Notebook: optimizing a nanobody against Maeo_0998

The target is Maeo_0998, an archaeal DNA-binding protein; the chain used here may be one domain of it.

Target sequence: MDIEEIKRQKMMELQQQQAQGAPNPEEIQQQQEQERAAYEAQKKQIMKKILSEEARHRLSNIKMVKPEFAEQVEMQLIQLAQSGRLPIPVSDEYFKTLLDQLYTMGSAKKKRDIKFVRK

The binder is a nanobody, a single antibody domain that reaches its target mainly through three loops, CDR1, CDR2 and CDR3.

Starting design: QVQLQESGGGLEQPGGSLRLSCATSGVIFNVLQMGWYRQAPGKQRELVATFLGKDIIYYADFVEGRFTISRDNAKNTVYLQMNGLRPEDTAVYYCHALELLPGMPGFRDYWGQGTQVTVSS

Co-folded model of the target and the binder:
Amino acid sequence: MDIEEIKRQKMMELQQQQAQGAPNPEEIQQQQEQERAAYEAQKKQIMKKILSEEARHRLSNIKMVKPEFAEQVEMQLIQLAQSGRLPIPVSDEYFKTLLDQLYTMGSAKKKRDIKFVRK
Amino acid sequence: QVQLQESGGGLEQPGGSLRLSCATSGVIFNVLQMGWYRQAPGKQRELVATFLGKDIIYYADFVEGRFTISRDNAKNTVYLQMNGLRPEDTAVYYCHALELLPGMPGFRDYWGQGTQVTVSS
């Protein structure tokens, strides 16, 4: 058993211990905050590997203004990277192309789903 | 039904040239990538050159200016002009398209059957 397997088993044991008792509201809130922080930290590290510095700054700006869209972008980037479809590091130029396509798809879907009014 | 059909592979001498063609039948709506991968025996498939969206072109570092990707939208055809061929360019070359799908996250690959390029040593 290698060291990574031992670490994995220990993590699962800790999760199992947490699930055995009924946590009070304060423990539930603290668990959710820890999970959210870990999730965001993991995504930040992944984005450092995938995106050029310029593209990361652009994503950070998008996250401030449109956090839900930024989340969609991050998940799409992760899937493409895991599948080996990105020329890593993703240049800011290519990142803008991806953003434009994702935004256009979202706009077209929103237009289809909502538009029943004609001129 | 979308189909990609490559042609133009063959046997060449070092320093020679080949032009690969990939004809697309059917419609792909949100194309993020359209280009070429290759797979040498015993190696993983690797990106050679691709259009990224409408106007951006990516070349892998190993291309070193020797290959040129182009397209004819009227014929729904993408080309790879390969000059200065080397024995290490020997591989099956695959036409590839990547479609972004509605929903999150989602994409679809389209692959041709491949065309063999062999460069003698």

Every structure and every verdict below is computed, not measured: binding is judged from a model's prediction of the interface, and no experiment stands behind it.

The starting design sits on a largely helical face of the target, with a short loop (G84, R85, P87) at one edge. In CDR1, the binder's N30 rests against the target's M105, the backbone of V31 hydrogen-bonds to Q101, L32 lies against Y94 and L98, and the side chain of Q33 hydrogen-bonds to Y94 and to the backbone of R85. In CDR2, L52 touches P87 and Y94, I56 touches E93, and Y58 covers P87. CDR3 contributes most. Its L98 meets the target's L80 and R85, and L100 nestles among Q76, L98, Q101, L102 and M105. P102 touches M105, M104 touches Q72, and P105 lies on M75, Q76 and Q79. The backbone of G106 hydrogen-bonds to Q76 and Q79, F107 fills a site formed by Q79, L80, S83 and R85, and D109 makes a salt bridge with R85. Each trial below starts from the working design, the best one so far.

Trial 1. Two replacements are made together, I56L in CDR2 and M104F in CDR3. Before the change, I56 touches the target's E93 and M104 touches Q72. Predicted binding is improved, and both replacements are carried forward. L56 keeps E93 and adds the target's Y94, while F104 keeps Q72 and adds L102. A likely reason is that both new side chains find more surface to cover, though the pair was tested only together.

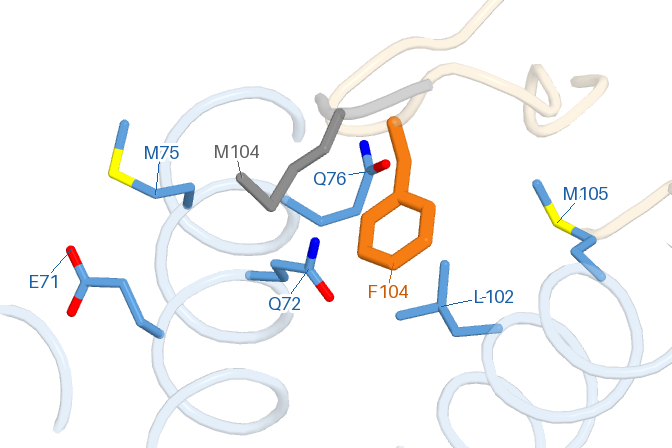
M104F in close-up, with the old side chain in gray, the new one in orange and the target's E71, Q72, M75, Q76, L102 and M105 in blue. Here and below, any dashes link polar atoms that lie close in one sampled model; the discussion ignores those that don't recur across predictions.

Trial 2. The replacements are L52D in CDR2 and F107G in CDR3. In the working design L52 now rests on the target's Y94 alone, while F107 is surrounded by Q79, L80, S83 and R85. Predicted binding is far weaker, and the working design stays as it was. The model no longer places the binder reliably, so there are no new contacts to read. Glycine has no side chain to fill the space left by the phenylalanine, and aspartate puts a charge where a greasy residue had been; either could plausibly contribute.

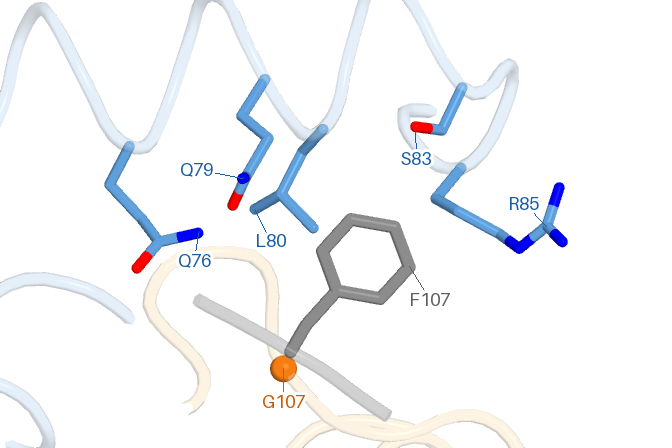
F107G laid onto the earlier design's pose, with the target's Q76, Q79, L80, S83 and R85.

Trial 3. Here L32V in CDR1 is combined with L52N in CDR2. Both leucines touch the target's Y94, and L32 also reaches L98. The working design is kept, because predicted binding is much reduced. Again no dependable placement emerges. Valine is smaller than leucine and asparagine is polar, so the likely cost is lost greasy contact around Y94, but the trial cannot say which replacement matters more.

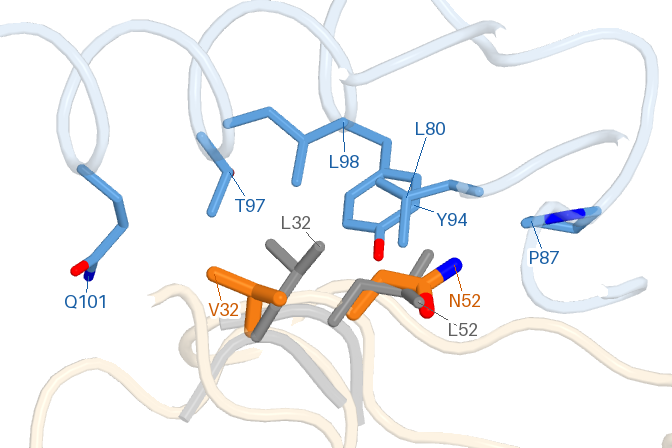
L32V and L52N in close-up, with the target's L80, P87, Y94, T97, L98 and Q101.

Trial 4. A single replacement, F107L, exchanges one greasy side chain for another at the CDR3 site lined by the target's Q79, L80, S83 and R85. Predicted binding is far weaker, and F107 is retained. The binder's position on the target becomes uncertain in the model. Because nothing else changed, the loss belongs to this position: being greasy is apparently not enough, and the size or the flat ring of phenylalanine seems to be needed.

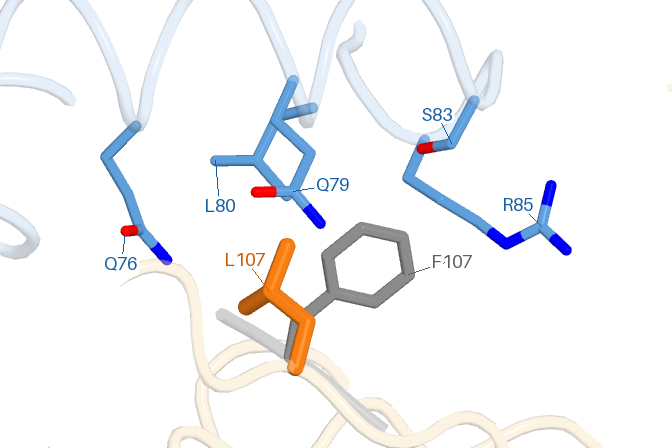
F107L in close-up, with the target's Q76, Q79, L80, S83 and R85.

Trial 5. The next pair is L52F in CDR2 and F107T in CDR3. As before, L52 rests on the target's Y94, and F107 on Q79, L80, S83 and R85. The result is a large drop in predicted binding, so neither replacement is kept. No convincing pose is found. Threonine is small and partly polar, which probably leaves the F107 site poorly filled; whether F52 also does harm cannot be separated out.

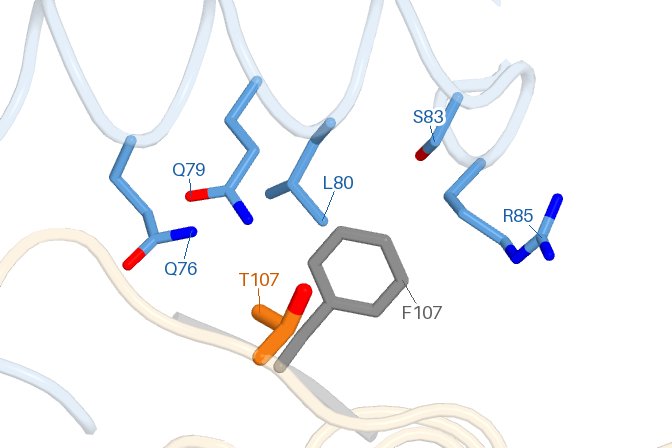
F107T in close-up, with the target's Q76, Q79, L80, S83 and R85.

Trial 6. Two CDR1 residues change, F29E and L32F. F29 lies against the target's R118, and L32 against Y94 and L98. Predicted binding is stronger, and both replacements enter the working design. E29 holds no lasting contact with the target. F32 keeps Y94 and L98 and adds T97 and Q101, and the backbone of the neighboring N30 gains a hydrogen bond to Q101. The broader aromatic side chain at 32 is the likelier source of the gain, but the two replacements were not tested apart.

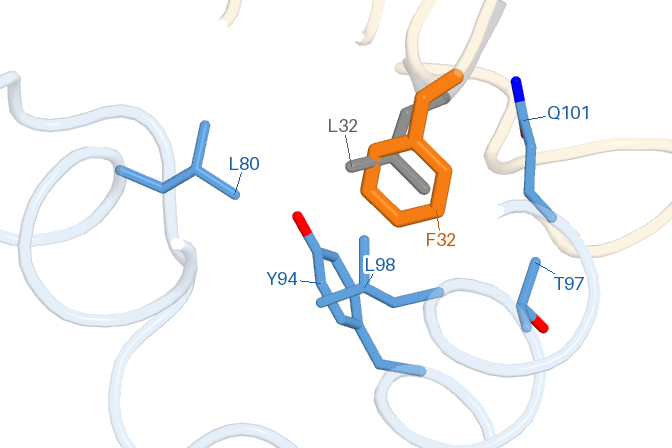
L32F in close-up, with the target's L80, Y94, T97, L98 and Q101.

Trial 7. In CDR2, Y58H replaces the tyrosine that covers the target's P87. Predicted binding is essentially unchanged, and the working design keeps Y58. H58 still rests on P87. Both side chains carry an aromatic ring, which may be all this contact asks for.

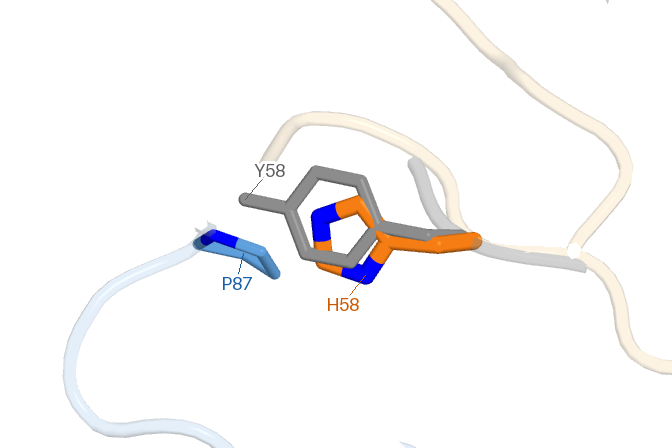
Y58H in close-up, with the target's P87.

Trial 8. Y58L in CDR2 is joined by D109H in CDR3. Y58 covers the target's P87, and D109 forms a salt bridge with R85. The working design is unaltered, since predicted binding is far weaker. The model offers no reliable pose for the pair. Histidine lacks the firm negative charge of aspartate, so a weakened pairing with the positively charged R85 is a reasonable suspect, although Y58L may share the blame.

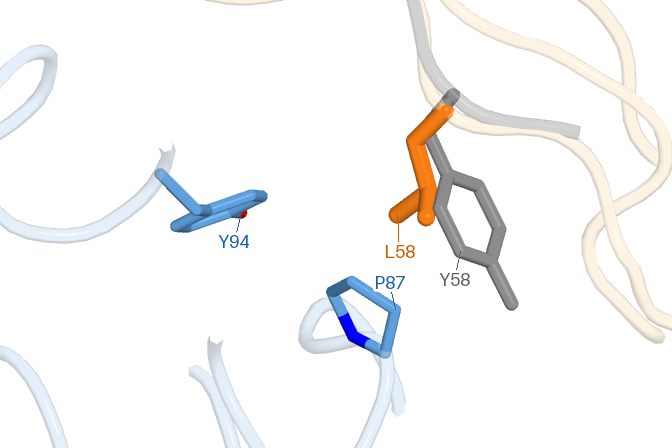
Y58L laid onto the earlier design's pose, with the target's P87 and Y94.

Trial 9. L101V trims a CDR3 leucine that makes only glancing contact with the target's M105. Predicted binding is reduced, and L101 stays. V101 makes the same slight contact, so the contacts do not explain the loss.

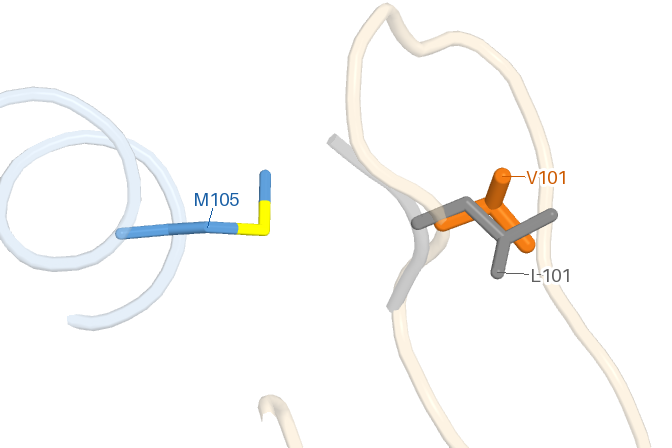
L101V in close-up, with the target's M105.

Trial 10. V31T in CDR1 accompanies L98D in CDR3. The backbone of V31 hydrogen-bonds to the target's Q101, while the side chain of L98 lies on L80 and R85. Predicted binding falls heavily, and both original residues remain. The binder can no longer be placed with confidence. A charged aspartate is a poor match for the greasy L80, which may outweigh any attraction to R85, but the part played by V31T is unknown.

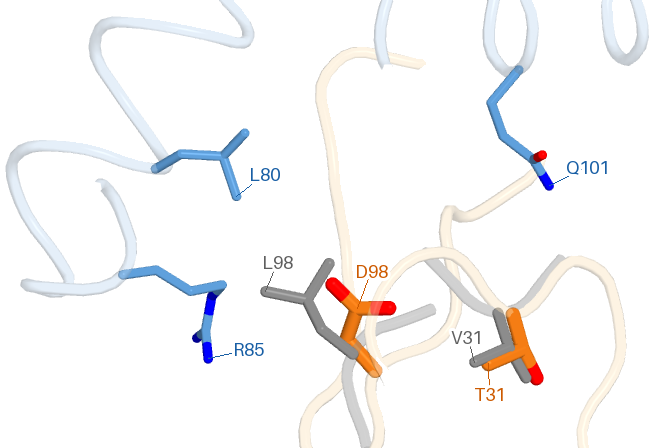
L98D and V31T in close-up, with the target's L80, R85 and Q101.

Trial 11. N30M in CDR1 is paired with G106Y in CDR3. N30 touches the target's M105 and its backbone hydrogen-bonds to Q101; the backbone of G106 hydrogen-bonds to both Q76 and Q79. Predicted binding is much weaker, so the working design does not change. M30 still touches M105 but loses the bond to Q101. Y106 merely grazes Q76, and both of the glycine's hydrogen bonds are gone, only partly offset by a new one from the backbone of P105 to Q76. Nearby, the binder's L100 loses the target's L98 and F104 loses F69. The bulk of tyrosine probably disturbs this tight stretch, though N30M may add to the damage.

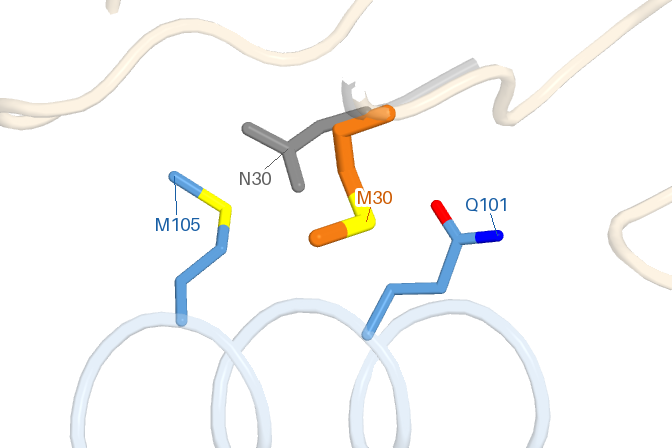
N30M in close-up, with the target's Q101 and M105.

Trial 12. Two neighbors in CDR3 change, L98V and F107Y. L98 lies on the target's L80 and R85, and F107 on Q79, L80, S83 and R85. Neither replacement is adopted: predicted binding is far weaker. V98 now only skims L80 and R85. Y107 keeps Q79, L80 and S83 and gains a hydrogen bond to S83, but loses R85. The shorter valine probably gives up useful contact, and the added hydrogen bond does not rescue the pair.

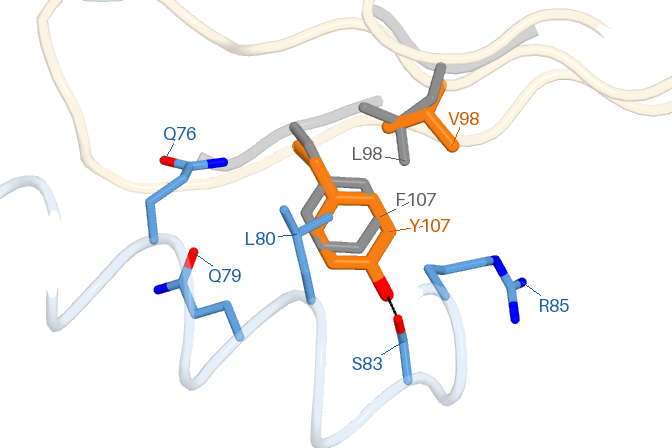
F107Y and L98V in close-up, with the target's Q76, Q79, L80, S83 and R85.

Trial 13. L52V is made alone in CDR2, where L52 rests on the target's Y94. Predicted binding is improved, and V52 joins the working design. It keeps Y94 and adds T97, while the binder as a whole shifts on the target. A compact greasy side chain seems to suit this spot.

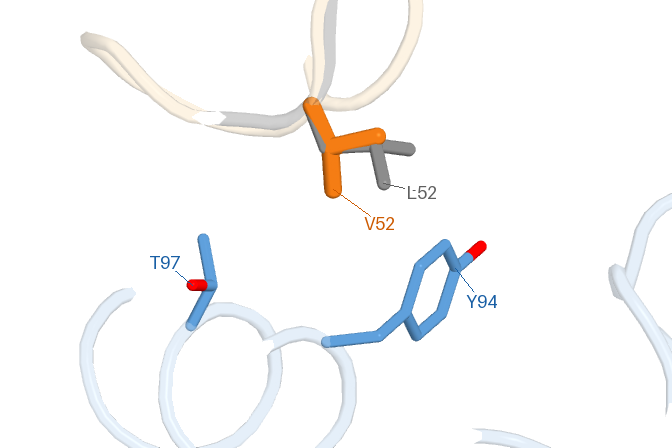
L52V in close-up, with the target's Y94 and T97.

Trial 14. L101M returns to the CDR3 leucine that just grazes the target's M105. Predicted binding is about the same, and L101 is kept. M101 grazes M105 in the same way. Methionine is closer to leucine in length than valine is, which may be why it is better tolerated here.

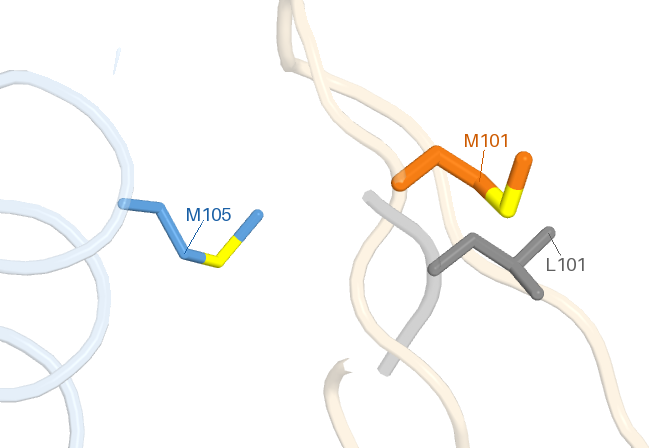
L101M in close-up, with the target's M105.

Trial 15. F32W enlarges the CDR1 aromatic that touches the target's Y94, T97, L98 and Q101. Predicted binding is weaker, and F32 remains. W32 keeps all four contacts and even adds a hydrogen bond to Y94, yet the binder shifts, V52 loses T97 and the binder's L100 loses the target's L98. The extra bulk may cost more at neighboring positions than it earns at its own.

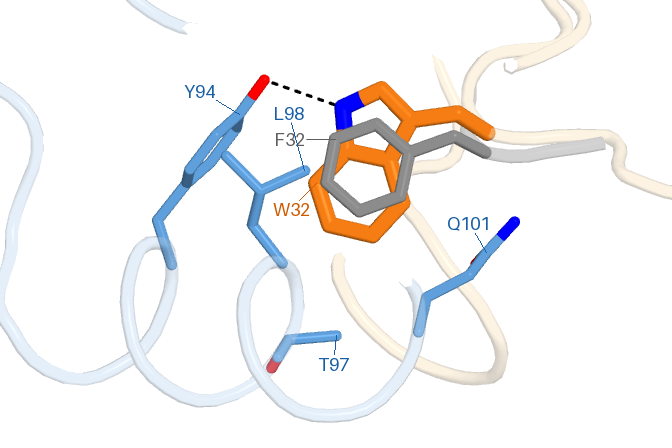
F32W in close-up, with the target's Y94, T97, L98 and Q101.

Trial 16. P105R and D109L are made together in CDR3. P105 lies on the target's M75 and Q76, and D109 holds its salt bridge with R85. Predicted binding is reduced, and the working design stands. R105 finds no stable partner, and L109 touches R85 without the salt bridge. The binder shifts: the backbone of G106 loses its bonds to Q76 and Q79, and F107 loses R85. New contacts from P102 to M105, F104 to V73 and W111 to R85 do not make up for this. Loss of the charge pairing is a plausible cause, but the two replacements cannot be separated.

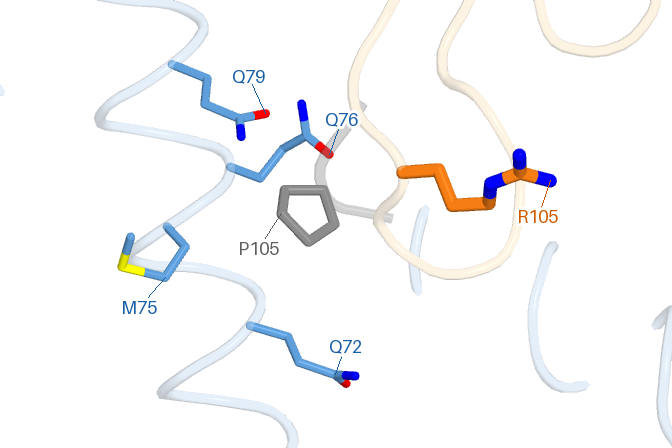
P105R in close-up, with the target's Q72, M75, Q76 and Q79.

The best design is therefore the one reached in trial 13. It differs from the start by F29E, L32F, L52V, I56L and M104F, and its predicted binding is far stronger.

Final design: QVQLQESGGGLEQPGGSLRLSCATSGVIENVFQMGWYRQAPGKQRELVATFVGKDLIYYADFVEGRFTISRDNAKNTVYLQMNGLRPEDTAVYYCHALELLPGFPGFRDYWGQGTQVTVSS

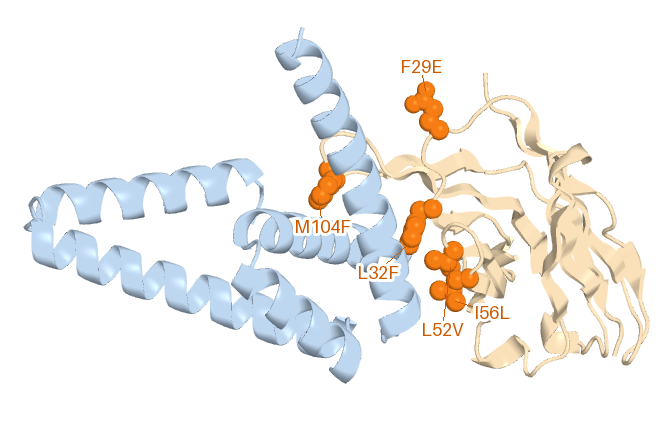
The whole final complex, with the target in pale blue, the binder in pale orange and the side chains that differ from the start as orange spheres.

What this target wants from a binder, as far as the predictions show, is a well-filled greasy contact held in place by a few polar ones. The clearest demand is at 107, where the predictions favor phenylalanine against Q79, L80, S83 and R85: leucine alone is costly there, and glycine, threonine and tyrosine all appear in failed pairs. Around the target's Y94 and T97, they favor phenylalanine at 32, with tryptophan too much, and a compact valine at 52; aspartate, asparagine and phenylalanine at 52 appear only in failed pairs. Leucine at 56 and phenylalanine at 104 came in together and are best kept together.

At 98, leucine against L80 and R85 looks preferable to valine or aspartate, though both were tested with a partner. An acid at 109 is the sensible choice facing R85, and glycine at 106 appears to protect the backbone bonds to Q76 and Q79; these two lessons also rest on paired changes. An aromatic ring at 58 is enough for P87, whether tyrosine or histidine. Position 101 accepts leucine or methionine but not valine, for reasons the contacts leave open. The predictions advise against shrinking or charging the greasy contacts, and against adding bulk where the loops already fit closely.